Interviewer: The target is a sulfurtransferase TusA family protein from Acidulodesulfobacterium.

Target sequence: MNNVCMGNLAENIEYTESVVVDIRGVSCCMPPVGEFIIEMRQQPKNTVIELLTDKEEDVKEVIEWIKKVHQELLSVIEETGYWRIFAKKVDNM

Starting nanobody, numbered sequentially along the chain: QVQLQESGGGSVQPGGSLTLSCAASGYTSRISVTGWFRQAPGKENEGVAAILKLGDYPTYADSVKGRFTISRDNAKDTVYLRMNSLKPEDTAIYYCASMVNYYGFFSGYDYWGQGTQVTVSS

Here is the predicted structure of the unmutated complex.
């Protein structure tokens, strides 16, 4: 019974690489969203990048930047004490 | 629990303007999406416009782009749809809707208002 419902159709599909940029607790002199921007520029097309931040201003800045550079905002999720922002690189920058 | 109340519907002549309001009460997260949908008689519900609470990230259906503007007053928990250059095909019941997290502008809405009628006719 175990072999019928598990992992049959998707097992050979390679998923788009996902990358996590975690800037929670960062308070030093570099603009924290800069690390997300650098990562997006470096990753290949179709990469999903997840940003973790504990600052509301980072959420606003990243959402506005994604729109400005014509990349895709996939989701914005509020957790306890931080946010998860998922974006997809849809055009080379 | 989020409750939504639309207002501002009415009748106007073609080329006229209306502004719809969607007032939210109850829990609203710091990341929320408010959208406007409409349903004309005999037609399916369609997305019109939506806006995130944070950031300047509005979106519009192609049929209303350039004529409608969505905006937000966070102090009042109210979202507005300013409708200019109205056409008879804009006649519909307009619904405000909301979701807590963003998963795309026109999918995944959990909370709905009761609707307000907009009629555009000579």
């Amino acid at each position: 019974m175990n072999n019928v419902c598990m992992g049959n159709l998707a097992e050979n599909i390679e998923y788009t690489e996902s990358v996590v940029v975690d800037i929670r607790g960062v308070s030093c002199c570099m603009p924290p969203v800069g690390e997300f921007i650098i990562e997006m520029r470096q990753q290949p097309k179709n990469t999903v990048i997840e940003l973790l931040t504990d600052k509301e201003e980072d959420v606003k800045e990243v959402i506005e930047w994604i729109k400005k550079v014509h990349q895709e905002l996939l989701s914005v999720i509020e957790e306890t004490g931080y946010w998860r922002i998922f974006a997809k690189k849809v055009d080379n920058m | 629990q989020v409750q939504l109340q639309e207002s501002g519907g009415g009748s106007v002549q073609p080329g006229g303007s209306l502004t719809l309001s969607c007032a939210a009460s109850g829990y609203t997260s710091r990341i929320s999406v408010t959208g406007w949908f409409r349903q004309a008689p005999g037609k399916e519900n369609e997305g019109v416009a939506a806006i995130l609470k944070l950031g300047d990230y509005p979106t519009y259906a192609d049929s209303v782009k350039g004529r409608f503007t969505i905006s937000r007053d966070n102090a009042k928990d109210t979202v507005y749809l300013r409708m200019n250059s109205l056409k008879p095909e804009d006649t519909a019941i307009y619904y405000c809707a909301s979701m807590v997290n963003y998963y795309g502008f026109f999918s995944g809405y959990d909370y709905w208002g009761q609707g307000t009628q907009v009629t555009v006719s000579s």

Designer: All the structures and binding outcomes here are computer predictions, not measurements.

Interviewer: What does L54G do in the binder's CDR2?

Designer: It is predicted to weaken binding sharply. L54 rests against target E56 and V59, and with glycine the complex cannot be modelled reliably. Removing the side chain probably costs both a nonpolar contact and some loop stiffness.

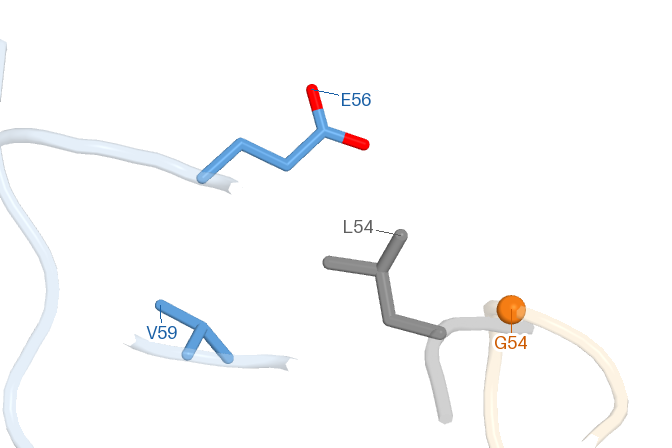
L54G is overlaid on the earlier pose by target E56 and V59, with the old side chain gray, the new residue orange and the target blue. These views use one predicted model apiece and draw its polar contacts as dashes; the description keeps to bonds found in a majority of the models.

Interviewer: And Y102R, in CDR3?

Designer: That is predicted to be very damaging. Y102 lies along the target strand from L73 to V76, making a backbone-to-backbone hydrogen bond with V76. Arginine gives no dependable pose, perhaps because a flexible, charged chain suits this largely nonpolar strand poorly.

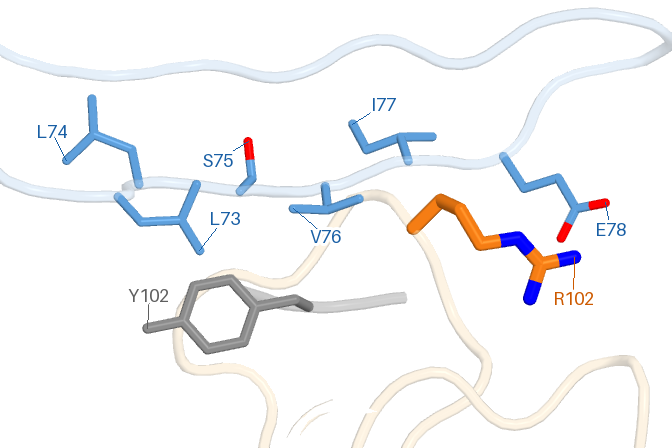
Y102R is overlaid near target L73 through E78.

Interviewer: How does D56E fare in CDR2?

Designer: It is predicted to be tolerated, with no real change, so it is not adopted. Binder D56 has a backbone hydrogen bond to target K67, while the longer glutamate holds no lasting contact. That bond seems dispensable.

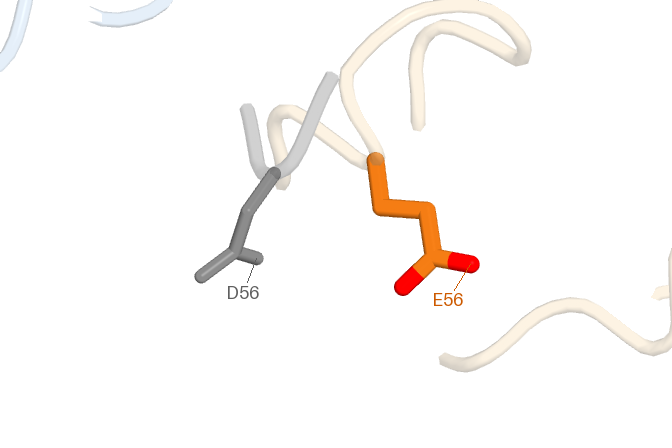
D56E is shown with no target residue close enough to draw.

Interviewer: What about L52D, in the same loop?

Designer: The variant is predicted to bind far worse. L52 leans on I63 in the target's helix, and aspartate leaves the pose uncertain. A charge is probably costly in such nonpolar surroundings.

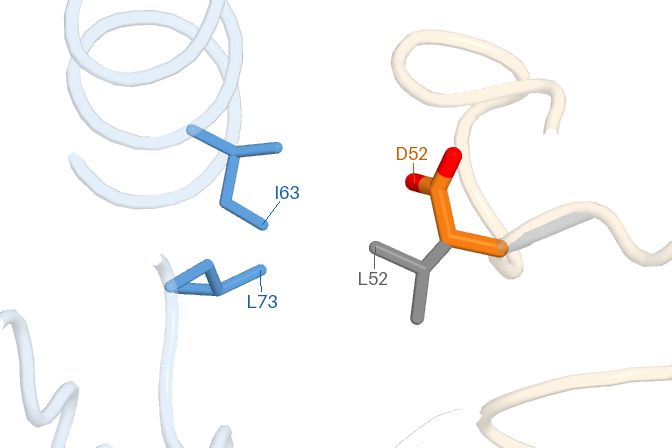
L52D is overlaid near target I63 and L73.

Interviewer: What happens with I31V in CDR1?

Designer: It is computed to be neutral and is not kept. I31 touches target V76, E78 and W83, and the shorter valine makes no consistent contact. That packing apparently contributes little.

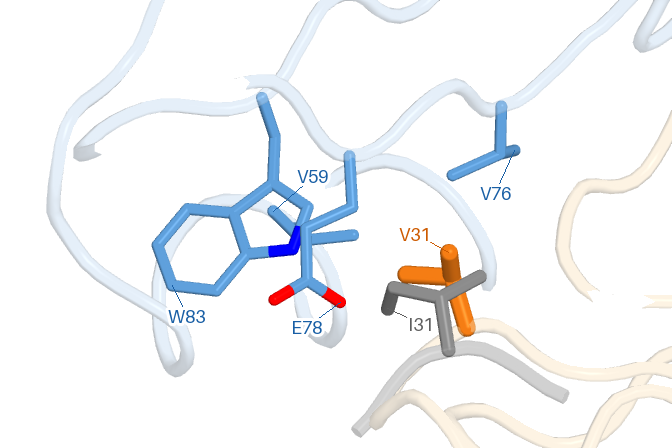
I31V is shown with target V59, V76, E78 and W83.

Interviewer: And Y102D?

Designer: It is computed to be highly unfavorable. The ring's contacts along target L73 to V76 give way to an unreliable pose. With both charges faring badly, losing the ring may be the common problem.

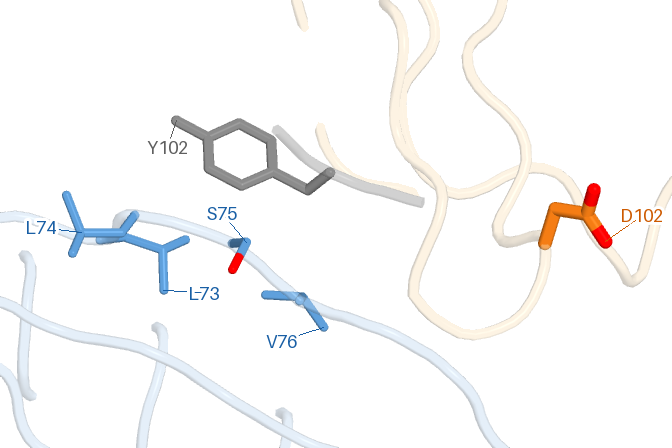
Y102D is overlaid near target L73 through V76.

Interviewer: How does L52P come out?

Designer: Binding is predicted to weaken greatly. No trustworthy pose replaces the one with leucine against target I63. Proline is nonpolar, but it restricts the backbone and may distort CDR2.

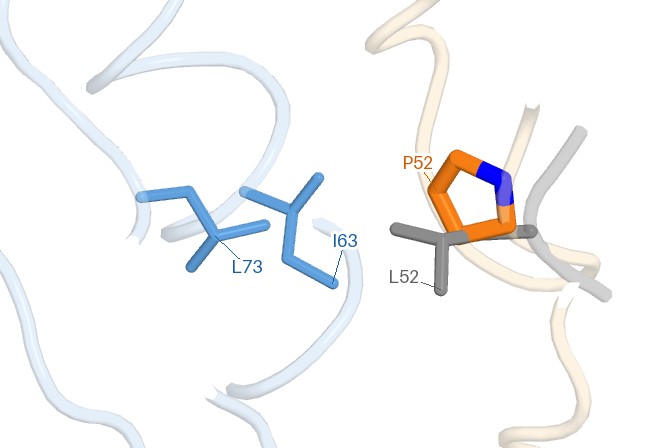
L52P is shown with target I63 and L73.

Interviewer: What does R30Y do in CDR1?

Designer: It is predicted to bind worse. R30 lies against target E56 and forms a salt bridge with it, whereas tyrosine yields no clear placement. A bulky, rigid ring may fit poorly beside that acid.

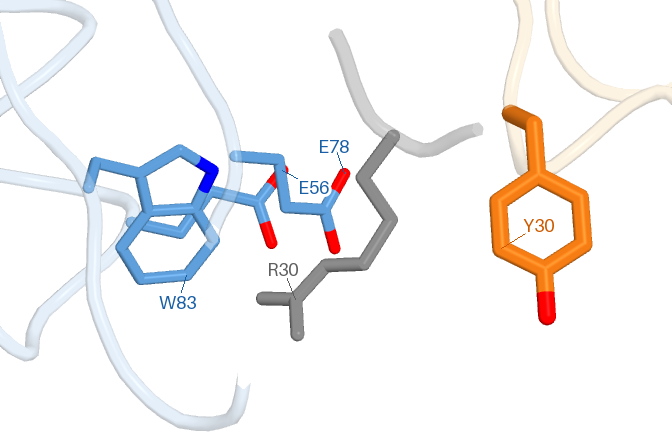
R30Y is overlaid near target E56, E78 and W83.

Interviewer: And Y102W?

Designer: Predicted binding is about the same, so tyrosine stays. Tryptophan keeps target L73, S75 and V76, including the backbone bond, but loses L74. The pose shifts, giving binder R30 a salt bridge to target E78 and binder Y57 a hydrogen bond to the target's L73 backbone. Another aromatic ring can apparently serve here.

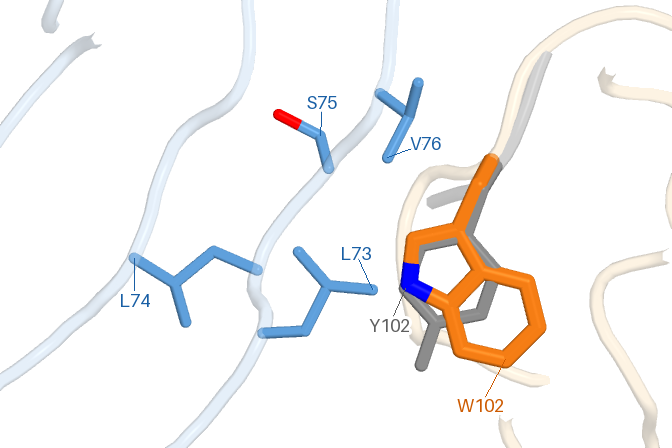
Y102W is shown with target L73 through V76.

Interviewer: What about Y102Q?

Designer: That is predicted to be severely damaging. Glutamine offers no credible pose in place of tyrosine's fit along the target strand. It is uncharged, which again points to the missing ring.

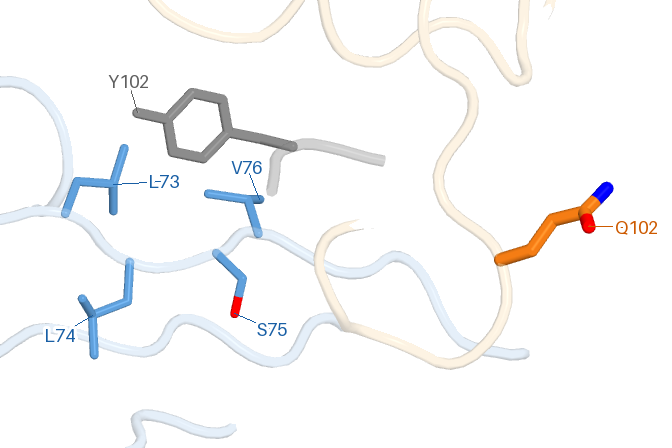
Y102Q is overlaid near target L73 through V76.

Interviewer: How does I31R fare?

Designer: It is predicted to be tolerated, without a gain, and is set aside. Isoleucine's contacts with target V76, E78 and W83 disappear, and arginine finds no stable partner. As the pose shifts, binder R30 stops packing on target E56 and packs and forms a salt bridge with E78, which may compensate.

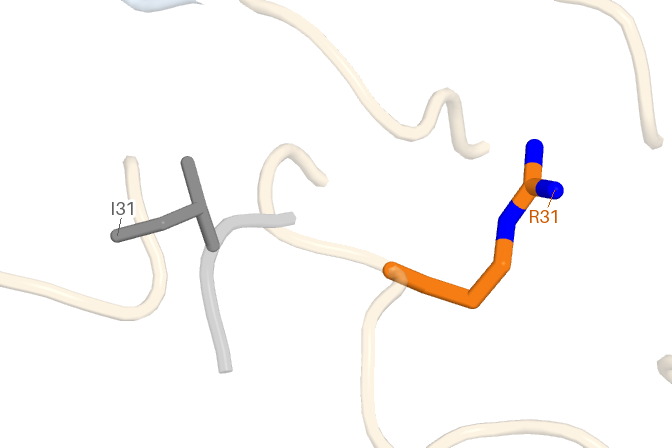
I31R is shown with no target residue close enough to draw.

Interviewer: What does N101Q do in CDR3?

Designer: It is computed to be unfavorable. N101 sits against target I77 and hydrogen-bonds to the backbone of E78, but glutamine's pose is doubtful. The extra methylene may carry the amide past its partner.

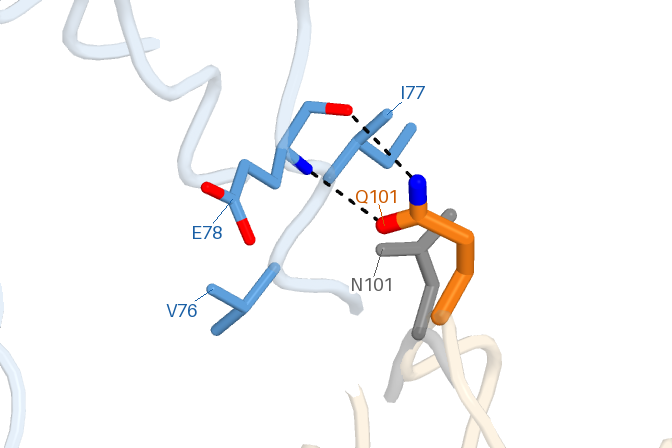
N101Q is shown with target V76, I77 and E78.

Interviewer: And N101G?

Designer: This one is predicted to bind much worse, also without a reliable pose. Glycine has no side chain to reach target I77 or E78. Together, the two mutations suggest that both the amide and its reach matter.

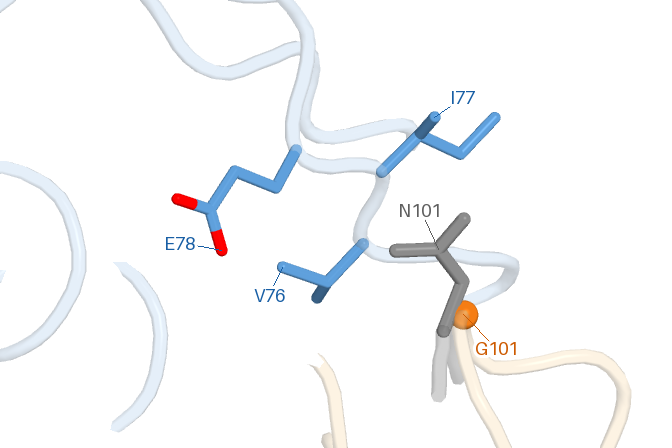
N101G is overlaid near target V76, I77 and E78.

Interviewer: What happens with G55V in CDR2?

Designer: It is predicted to strengthen binding, and the variant becomes the best design so far. Glycine only grazes target K60 and E64, while valine packs against both and against I63. It probably fills a gap along the helix, where even charged residues offer nonpolar stems.

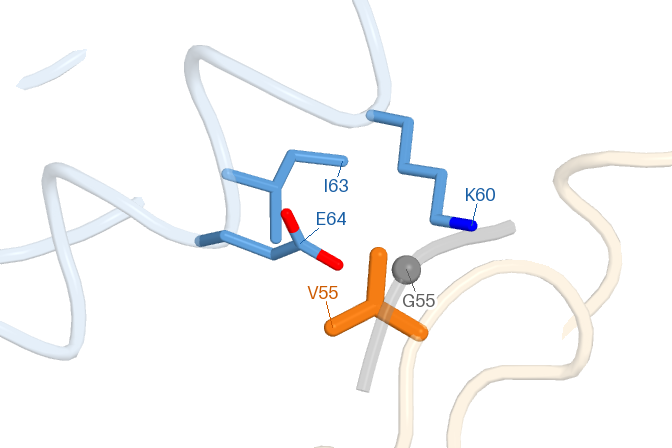
G55V is shown with target K60, I63 and E64.

Interviewer: With V55 in place, what does G104F do in CDR3?

Designer: The result is predicted to bind worse than the best design so far. G104 just brushes target L74, and phenylalanine leaves the pose unresolved. There may be no room for a ring, or the loop may need glycine's flexibility.

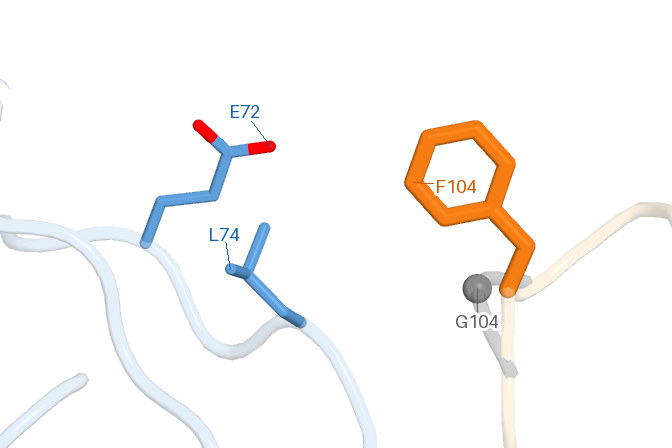
G104F is overlaid near target E72 and L74.

Interviewer: How about R30S?

Designer: It is predicted to be advantageous and is carried forward with V55. Serine replaces arginine's packing and salt bridge at target E56 with a hydrogen bond. The contacts alone don't explain the gain, though a small polar group may fit more easily than arginine or tyrosine.

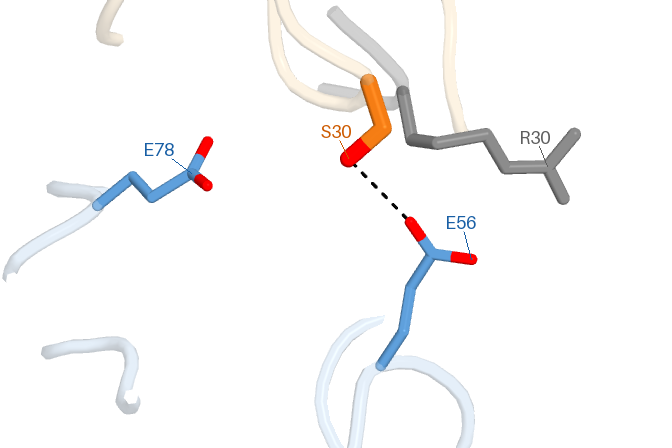
R30S is shown with target E56 and E78.

Interviewer: What does Y102Q do on this background?

Designer: It is again computed to be strongly unfavorable. Without the ring along target L73 to V76, no convincing pose emerges, even with S30 and V55 present.

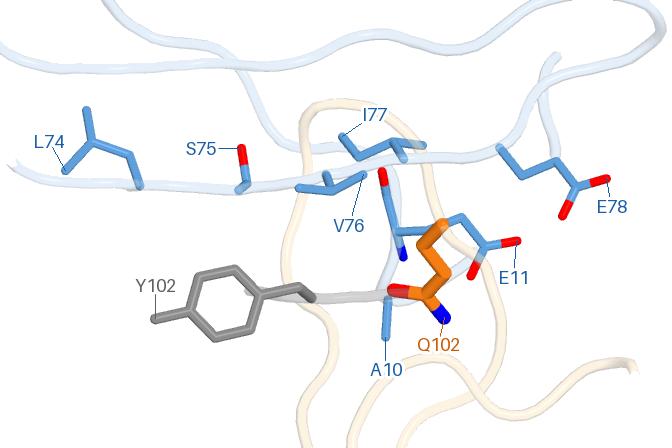
Y102Q is overlaid near target A10, E11 and L74 through E78.

Interviewer: And L54I?

Designer: It is predicted to be tolerated, with little difference, so leucine remains. Both side chains touch target E56, V59 and K60, although binder L52 loses its contact with target I63. Given the glycine result, nonpolar bulk seems more important than exact branching.

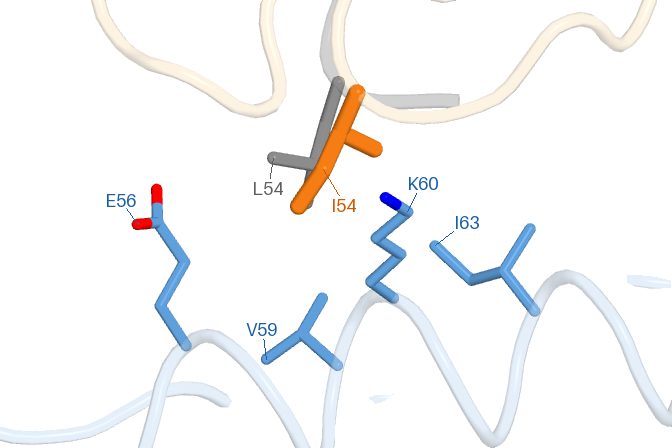
L54I is shown with target E56, V59, K60 and I63.

Interviewer: What about Y102F?

Designer: It is predicted to bind better and is kept. Phenylalanine preserves the packing along target L73 to V76 and the backbone bond to V76, while binder L52 loses contact with target I63. The contacts don't account for the improvement, but tyrosine's hydroxyl may be costly to bury without a partner.

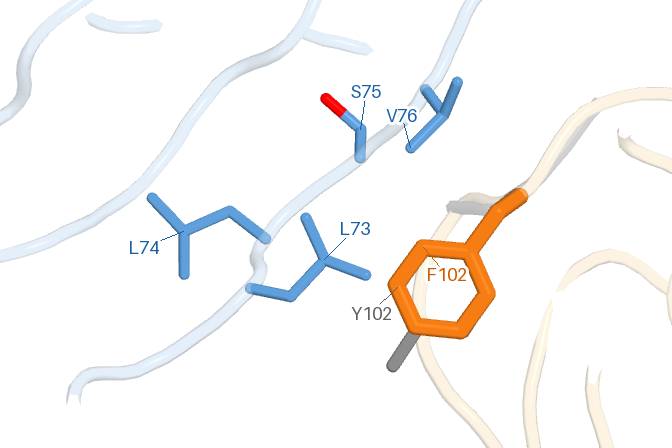
Y102F is shown with target L73 through V76.

Interviewer: Which design is best overall?

Designer: The one carrying R30S/G55V/Y102F. It is predicted to bind far better than the start, with moderate confidence in the modelled interface.

Final sequence: QVQLQESGGGSVQPGGSLTLSCAASGYTSSISVTGWFRQAPGKENEGVAAILKLVDYPTYADSVKGRFTISRDNAKDTVYLRMNSLKPEDTAIYYCASMVNFYGFFSGYDYWGQGTQVTVSS

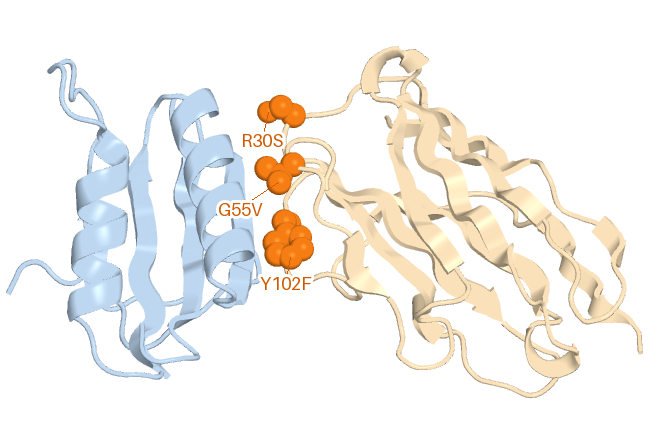
The whole final complex shows the target in pale blue, the binder in pale orange and the side chains that differ from the start as orange spheres.

Interviewer: What does this target want from a binder?

Designer: Along the target strand from L73 to E78, the predictions favor an aromatic ring at binder position 102, with phenylalanine the best of those tried, and asparagine at 101. Both hydrogen-bond to the target's backbone. Beside them, binder Y103 meets target E11, I13 and I77 in the final model, though it is untested.

On the target helix, they favor leucine or isoleucine at binder position 54, valine at 55, and a small serine at 30 to bond with target E56. Binder Y57, also untested, lies against target I63, K67 and L73. Leucine is favored at binder position 52 even though its direct contact fades, perhaps because it supports the loop. Binder positions 31 and 56 accept the changes tried.

The predictions argue against charged or polar replacements for the ring at 102, glycine at 54 or 101, glutamine at 101, aspartate or proline at 52, and bulky rings at 30 or 104.